# Tuning a nanobody against an Hpt domain protein

The nanobody covered a mostly helical surface of an Hpt domain-containing protein from Hydrogenophaga. Arginines and glutamates flanked a stretch of valine, isoleucine and leucine side chains, and the site continued into a loop at the target's C-terminus.

Target sequence: MFDPSKLELLIGPAPDAQRHVLEKLVEELRAALPAMQQACQENQWQVVQNYAHKYRGTSAVVGASSCAEVLGLLEHAIIVSETQPVPQLLASLNEAIANFEHAVIVHLQTLGALNERPDNH

Starting nanobody: QVQLVESGGGLVQPGRSLRLSCAASGYTGGFSAAAWYRQAPGKQRELVASIFSSGTTHYADSVKGRFTISRDNGKNTVYLQMNSLKPEDTAVYYCNVGFLRYWGQGTQVTVSS

Backbone model:
């Protein structure tokens, strides 16, 4: 689930500006997920919580709503010391990121990025 | 300067296979997303397949089960394996990386008896 209206309100409709923000978030989430998985395996719950808190906020701001929701569930689980669901929540986060990645491509197509000529010079 | 060079296109009979390659040069990192698009004469360019650095893939319904996108982890090369080709697959195929940022020049695929 991805709400592009939040991002458009924040930085406008220009495809290049939106691509930069969205690409950076995708890269950061993809780096964060294995770090969170490793921390979970080592029962380093504060590490998992720190990642979840940081990326929940970032995801919400750009409209990556499903990522933000799962990250919120991760953060909450650790705050209340009920960490049994964390491995499944990390699997759900992986799926949410994959759906977000695809939605970014579809959204950028809609903004007219397909009208760019294949000329990278 | 980033350059994408597609190869592997050609003329083949229906039911045959082709493997497209896209080699990226002129940059120092990997891309988080890569895709193949195609454009048939008189039609809009359409997404065929995408792959992300995680290995996650997506396919257009018209190619699911027949086409496979992949990438070489050690190099900036993206592939499209196209099996069971149909005349409807005839198009210029374009490689793209960087969430629609960089495009190749295209390679022609023609499926005809």
């Amino acid at each position: 689930m991805f709400d592009p209206s939040k991002l458009e309100l924040l930085i406008g409709p220009a495809p290049d500006a939106q691509r930069h923000v969205l690409e950076k978030l995708v890269e950061e989430l993809r780096a964060a997920l294995p770090a969170m998985q490793q921390a979970c395996q080592e029962n380093q719950w504060q590490v998992v919580q720190n990642y979840a808190h940081k990326y929940r906020g970032t995801s919400a701001v750009v409209g990556a709503s499903s990522c933000a929701e799962v990250l919120g569930l991760l953060e909450h689980a650790i705050i209340v010391s009920e960490t049994q669901p964390v491995p499944q929540l990390l699997a759900s986060l992986n799926e949410a990121i994959a759906n977000f990645e695809h939605a970014v491509i579809v959204h950028l197509q809609t903004l007219g990025a397909l009208n760019e000529r294949p000329d990278n010079h | 300067q980033v350059q994408l060079v597609e190869s592997g296109g050609g003329l083949v009979q229906p039911g045959r296979s082709l493997r497209l390659s896209c080699a990226a040069s002129g940059y120092t990192g990997g891309f988080s997303a890569a895709a193949w698009y195609r454009q048939a004469p008189g039609k809009q360019r359409e997404l065929v397949a995408s792959i992300f650095s995680s290995g996650t893939t997506h396919y257009a319904d018209s190619v699911k089960g027949r086409f496979t996108i992949s990438r070489d982890n050690g190099k900036n090369t993206v592939y499209l394996q196209m099996n069971s080709l149909k005349p409807e697959d005839t198009a210029v195929y374009y490689c793209n990386v960087g969430f629609l940022r960089y495009w190749g020049q295209g390679t022609q695929v023609t499926v005809s008896s």

Residues are numbered sequentially along each chain, without an antibody numbering scheme. All structures and outcomes here were computed, and none was confirmed by experiment.

At the start, the binder's CDR2 loop lay against target Arg30 and the helix around Glu101. In CDR3, Phe99 and Leu100 covered target Val26, Val104, Ile105 and Leu108, while framework residues Tyr37 and Trp103 hydrogen-bonded to target Gln109 and Asn120, respectively. Each variant was built from, and compared with, the best design so far, called the working design.

## Variant 1: F52Y/G98T

F52Y in CDR2 with G98T in CDR3 gave a far poorer predicted binder. Phe52 had rested on target Glu101 and Ile105, and Gly98 had grazed Arg19 and Glu23. The variant could not be placed reliably, leaving its contacts unknown. A branched threonine may not fit where glycine allowed a tight backbone shape.

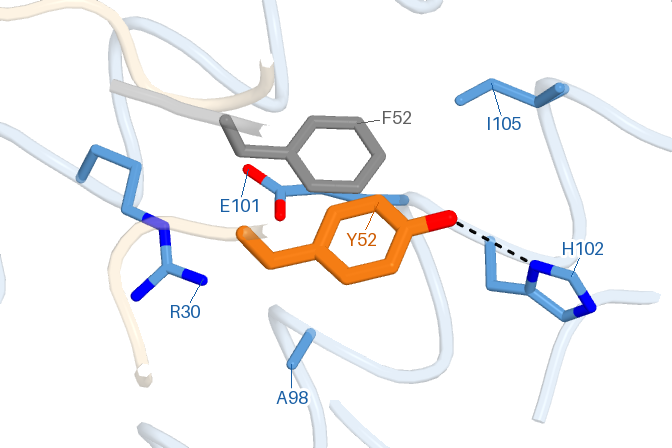
F52Y is shown near target Glu101, His102 and Ile105, with the old side chain gray, the new one orange and target residues blue. Throughout, dashed lines are the polar contacts of just the one model drawn; the text goes by what most predictions agree on, which may be fewer bonds.

## Variant 2: L100A/Y102H

The CDR3 swaps L100A/Y102H made a much poorer predicted binder. Leu100 had nestled against target Leu108, Gln109 and Ala113, and Tyr102 against Asn120. No dependable pose emerged. Both replacements were smaller, so lost packing is a plausible cause.

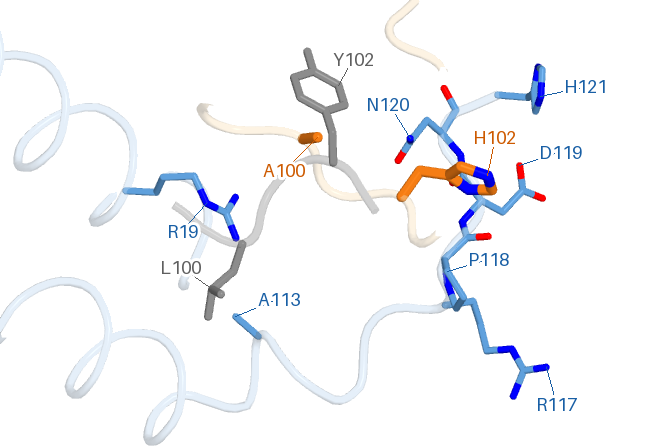
L100A/Y102H is overlaid on the earlier design's pose, near target Ala113 and Asn120.

## Variant 3: H58E/Y102W

With H58E in CDR2 and Y102W in CDR3, the nanobody was a far poorer predicted binder. His58 had touched target His102, and binder Tyr102 had touched Asn120. The new complex was too uncertain to show whether the added charge or the larger ring was responsible.

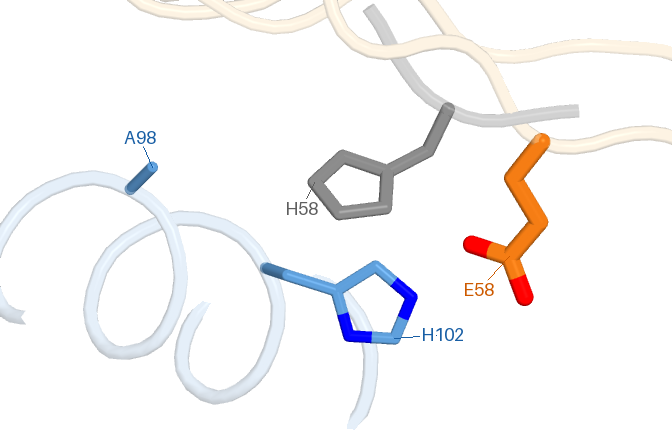
H58E appears beside target Ala98 and His102.

## Variant 4: S32L/F52Y

Combining S32L in CDR1 with F52Y produced a better predicted binder, which became the working design. Ser32 had only brushed target Glu23 and Glu27, whereas leucine leaned on Glu27 and Arg30. Tyr52 kept the contact with target Glu101, exchanged Ile105 for Ala98 and His102, and hydrogen-bonded to that histidine.

Nearby, binder Ala33 gained a backbone hydrogen bond to target Glu101, the bond to target Arg30 passed from Ser54 to Ser53, and Thr56 left target Ala98. Tyrosine may suit this site by adding a polar group to the ring, though neither swap was tested alone. Its success here suggests that G98T contributed to the first variant's decline.

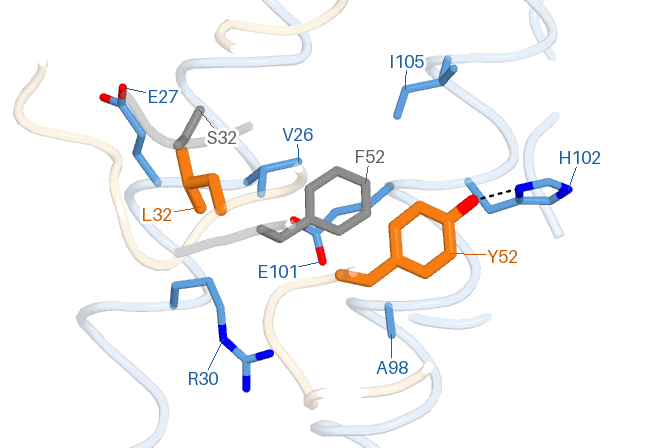
S32L/F52Y is shown with target Glu27, Arg30, Ala98, Glu101 and His102.

## Variant 5: S54F/T56N

The CDR2 pair S54F/T56N yielded a better predicted binder and was carried forward. Ser54 had made only glancing contact, but Phe54 settled among target Arg30, Leu33, Pro34, Asn94 and Ile97. Asn56 met target Ala98, where threonine had merely skimmed Glu95.

Binder Leu32 also reached target Glu23, while the Ala33 bond to target Glu101 and the Ser53 bond to target Arg30 disappeared. Covering a largely nonpolar patch with a ring probably outweighed those losses, although Asn56 may have contributed.

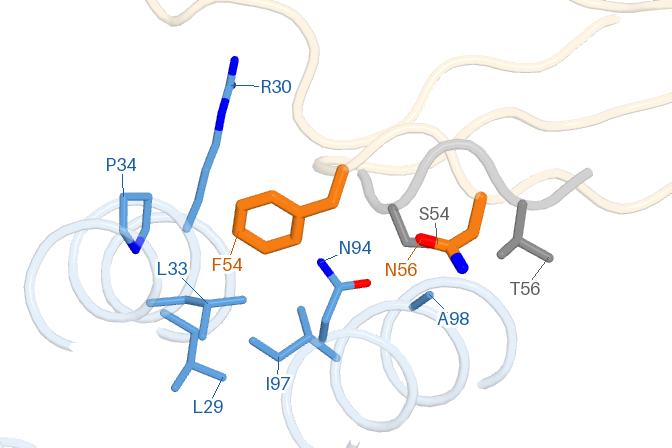
S54F/T56N is drawn among target Arg30, Leu33, Pro34, Ile97 and Ala98.

## Variant 6: R101I/Y102D

R101I/Y102D in CDR3 left the nanobody a far poorer predicted binder. Arg101 had lain against target Arg19 and Tyr102 against Asn120, and no trustworthy arrangement replaced them. Arginines can stack despite their like charges, an interaction isoleucine could not have reproduced.

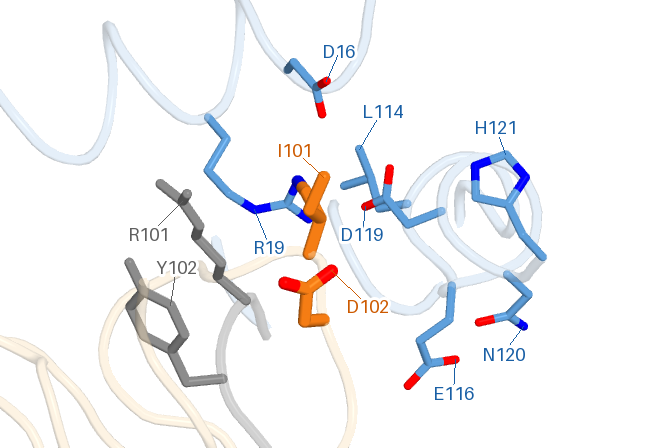
R101I/Y102D is shown near target Arg19, Asp119 and Asn120.

## Variant 7: L100Y/Y102K

A much poorer predicted binder came from L100Y/Y102K. Leu100 had contacted target Leu108, Gln109, Ala113 and Leu114, but tyrosine lay against Arg19 instead. Lys102 lost target Asn120 and found no steady partner.

The hydrogen bonds from binder Tyr37 to Gln109 and from binder Phe99 to Arg19 vanished, while framework Arg45 and Leu47 gained contacts. Such scattered changes suggest that the whole nanobody had shifted.

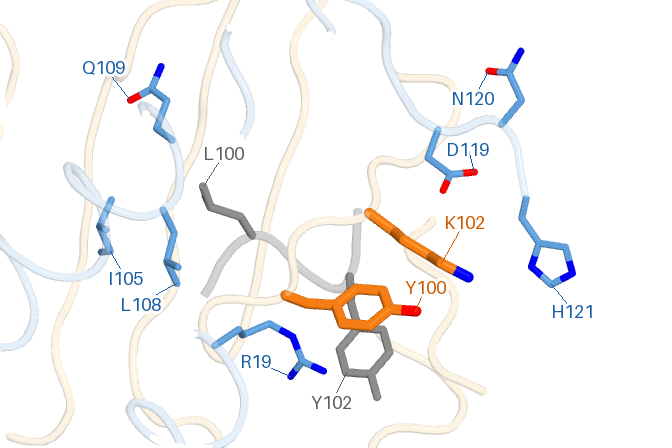
L100Y/Y102K appears with target Arg19, Leu108, Gln109 and Asn120.

## Variant 8: R101D

R101D alone made a far poorer predicted binder. Arginine had contacted target Arg19, and the aspartate variant had no reliable placement. An acid might seem a natural partner for Arg19, but it may have been too short, or repelled by target Glu116 and Asp119.

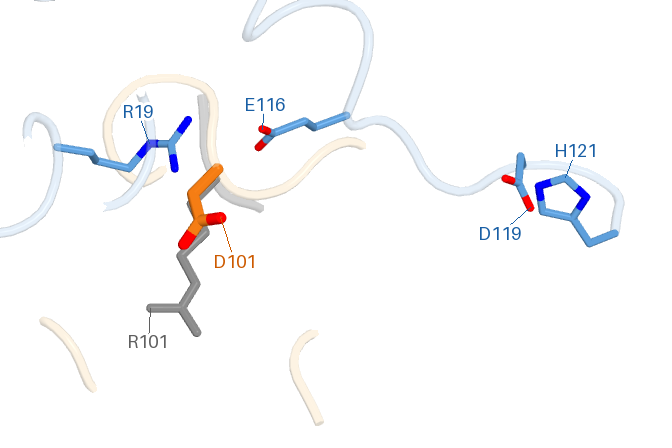
R101D is shown with target Arg19, Glu116 and Asp119.

## Variant 9: N56M/F99L

Pairing N56M in CDR2 with F99L in CDR3 resulted in a much poorer predicted binder. Asn56 had touched target Ala98. Phe99 had bridged the helices, from target Arg19, Glu23 and Val26 to Glu101, Val104 and Ile105. Leucine may have underfilled that space, but the pose was uncertain and the methionine could also have mattered.

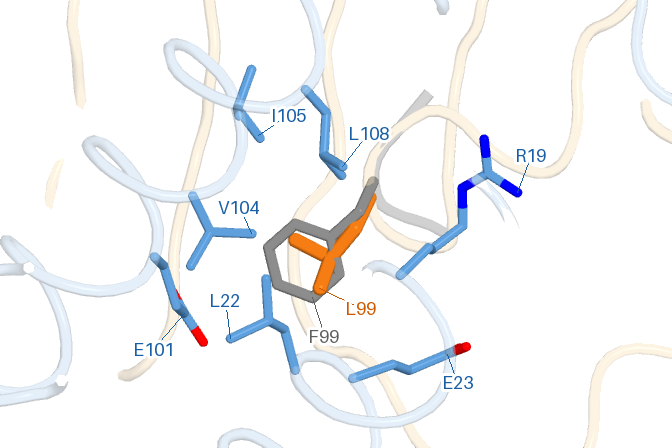
F99L is drawn among target Arg19, Glu23, Val104 and Ile105.

## Variant 10: F31G/Y102L

The variant carrying F31G in CDR1 and Y102L in CDR3 was a far poorer predicted binder. Phe31 had bonded to target Arg30 through its backbone, and Tyr102 had rested on Asn120. No credible complex was obtained. Glycine may have loosened CDR1, and leucine lacked tyrosine's flat face.

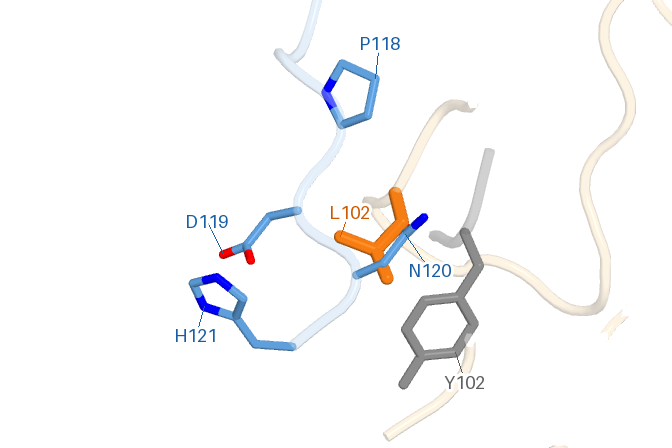
Y102L is superimposed on the earlier design's pose, beside target Asp119, Asn120 and His121.

## Variant 11: Y52F/S53K

Y52F/S53K in CDR2 gave a much poorer predicted binder. Phenylalanine removed the hydroxyl from a residue that had bonded to target His102, and lysine replaced a small serine bonded to target Glu101. The new contacts could not be established, but lysine's length and charge may have been unwelcome beside target Arg30.

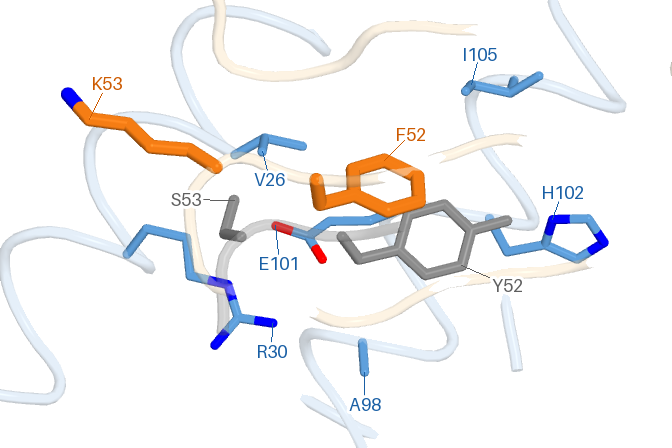
Y52F/S53K is shown near target Arg30, Glu101 and His102.

## Variant 12: L32Y/Y102N

Swapping in L32Y/Y102N produced a far poorer predicted binder. Leu32 had by now been lying against target Glu23 and Val26; tyrosine met Glu27 and Arg30 and hydrogen-bonded to the glutamate. Asn102 made no lasting contact in place of the one with target Asn120.

Binder Tyr37 lost its bond to target Gln109, Leu100 left target Leu108, and framework Arg45 and Leu47 again came into contact. The new hydrogen bonds apparently did not offset this wider rearrangement.

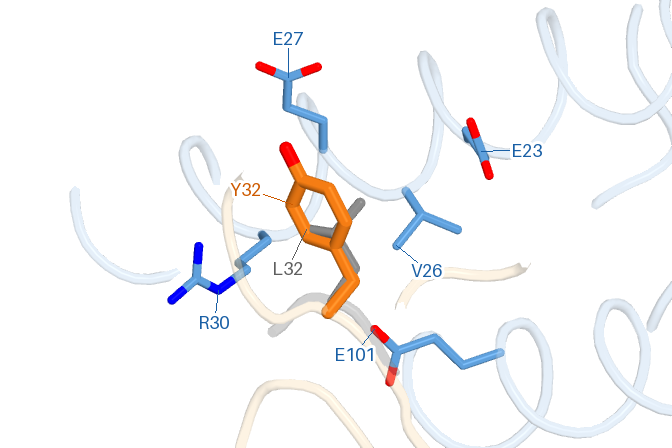
L32Y appears beside target Glu23, Val26, Glu27 and Arg30.

## Variant 13: L32Q/L100Y

L32Q/L100Y was a poorer predicted binder. Gln32 kept leucine's contact with target Val26, reached Glu27 and bonded to the backbone of Glu23. Tyr100 retained target Leu108 and Gln109 but traded Ala113 and Leu114 for Gly112. Binder Tyr37 and Trp103 also lost Leu114, so uncovering that nonpolar side chain may explain the decline.

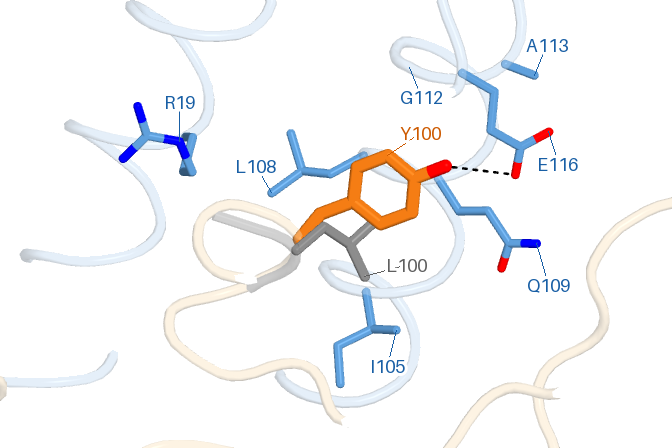
L100Y is drawn with target Leu108, Gln109, Gly112 and Ala113.

## Variant 14: F31Q/H58S

Together, F31Q and H58S made a poorer predicted binder. Gln31 still bonded to target Arg30 and now also lay against it, but Ser58 scarcely reached target His102, which His58 had covered.

Binder Ala33 and Asn56 gained hydrogen bonds to target Glu101 and Glu95, while Leu32 and Tyr37 lost packing against target Glu23 and Gln109. The lost packing may have counted for more than the added polar contacts.

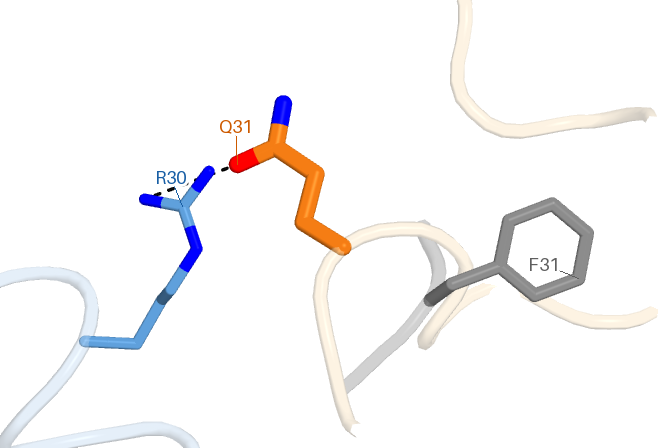
F31Q is shown next to target Arg30.

## Variant 15: R101G

The single swap R101G led to a far poorer predicted binder. It removed the side chain that had met target Arg19, and no convincing pose remained. Since neutral glycine fared badly as aspartate had, arginine itself probably supplied something useful, whether reach, charge or support for the loop.

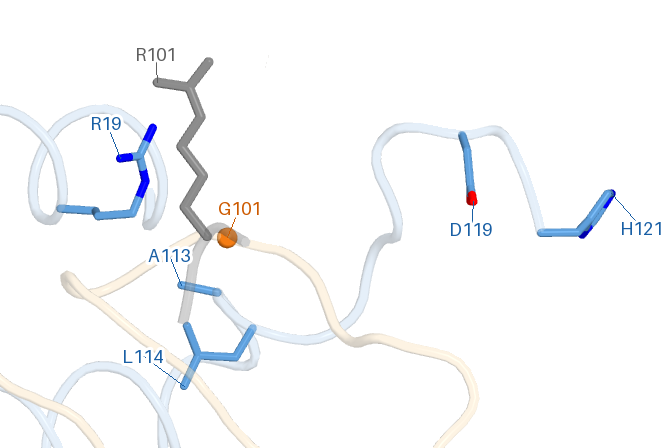
R101G appears near target Arg19 and Asp119.

## Variant 16: L32S

L32S, which restored the starting residue, gave a better predicted binder and was kept. Leucine had pressed against target Glu23 and Val26, whereas serine only grazed Val26, Glu27, Arg30 and Glu101. These contacts do not explain the gain. The result showed that a swap inherited from a successful pair can be worth retesting alone.

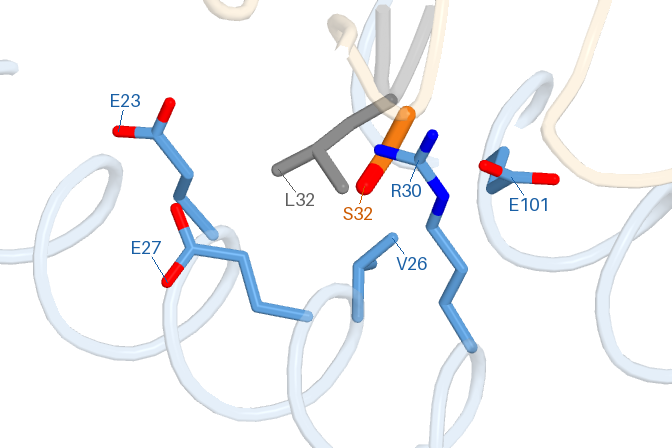
L32S is shown with target Glu23, Val26, Glu27 and Arg30.

## The final design: F52Y/S54F/T56N

The best design differed from the start only in CDR2. It was a far better predicted binder than the starting nanobody, with a confidently modelled interface.

Final sequence: QVQLVESGGGLVQPGRSLRLSCAASGYTGGFSAAAWYRQAPGKQRELVASIYSFGNTHYADSVKGRFTISRDNGKNTVYLQMNSLKPEDTAVYYCNVGFLRYWGQGTQVTVSS

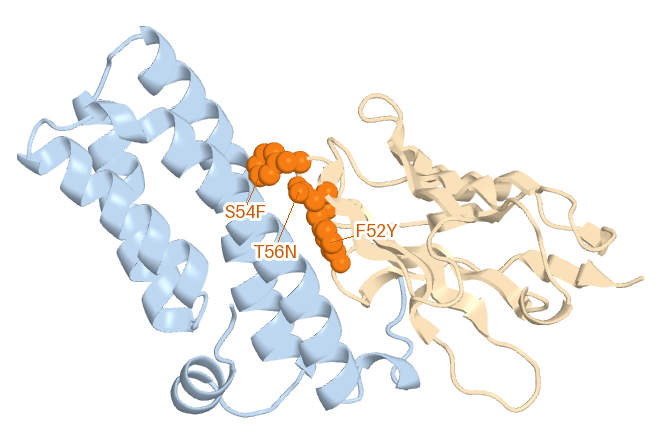
The whole complex is shown with the target pale blue, the binder pale orange and the F52Y/S54F/T56N side chains as orange spheres.

## What this target wants from a binder

In CDR2, the predictions favored tyrosine at 52 to hydrogen-bond with target His102, and phenylalanine at 54 to cover the patch around target Leu33, Pro34 and Ile97, though each arrived with another swap. Around them sat a small hydrogen-bonding Ser53, together with Asn56 and His58. At binder position 32, serine was preferred to leucine in the final setting.

Elsewhere, the predictions favored keeping the binder's starting residues: aromatic Phe99 between the helices, aliphatic Leu100 with Tyr37 and Trp103 around target Leu114, Arg101 beside target Arg19, and Tyr102 on target Asn120. They argued most directly against replacing Arg101 with aspartate or glycine. Other CDR3 swaps were tested only in pairs, but every variant that altered this loop was a poorer predicted binder.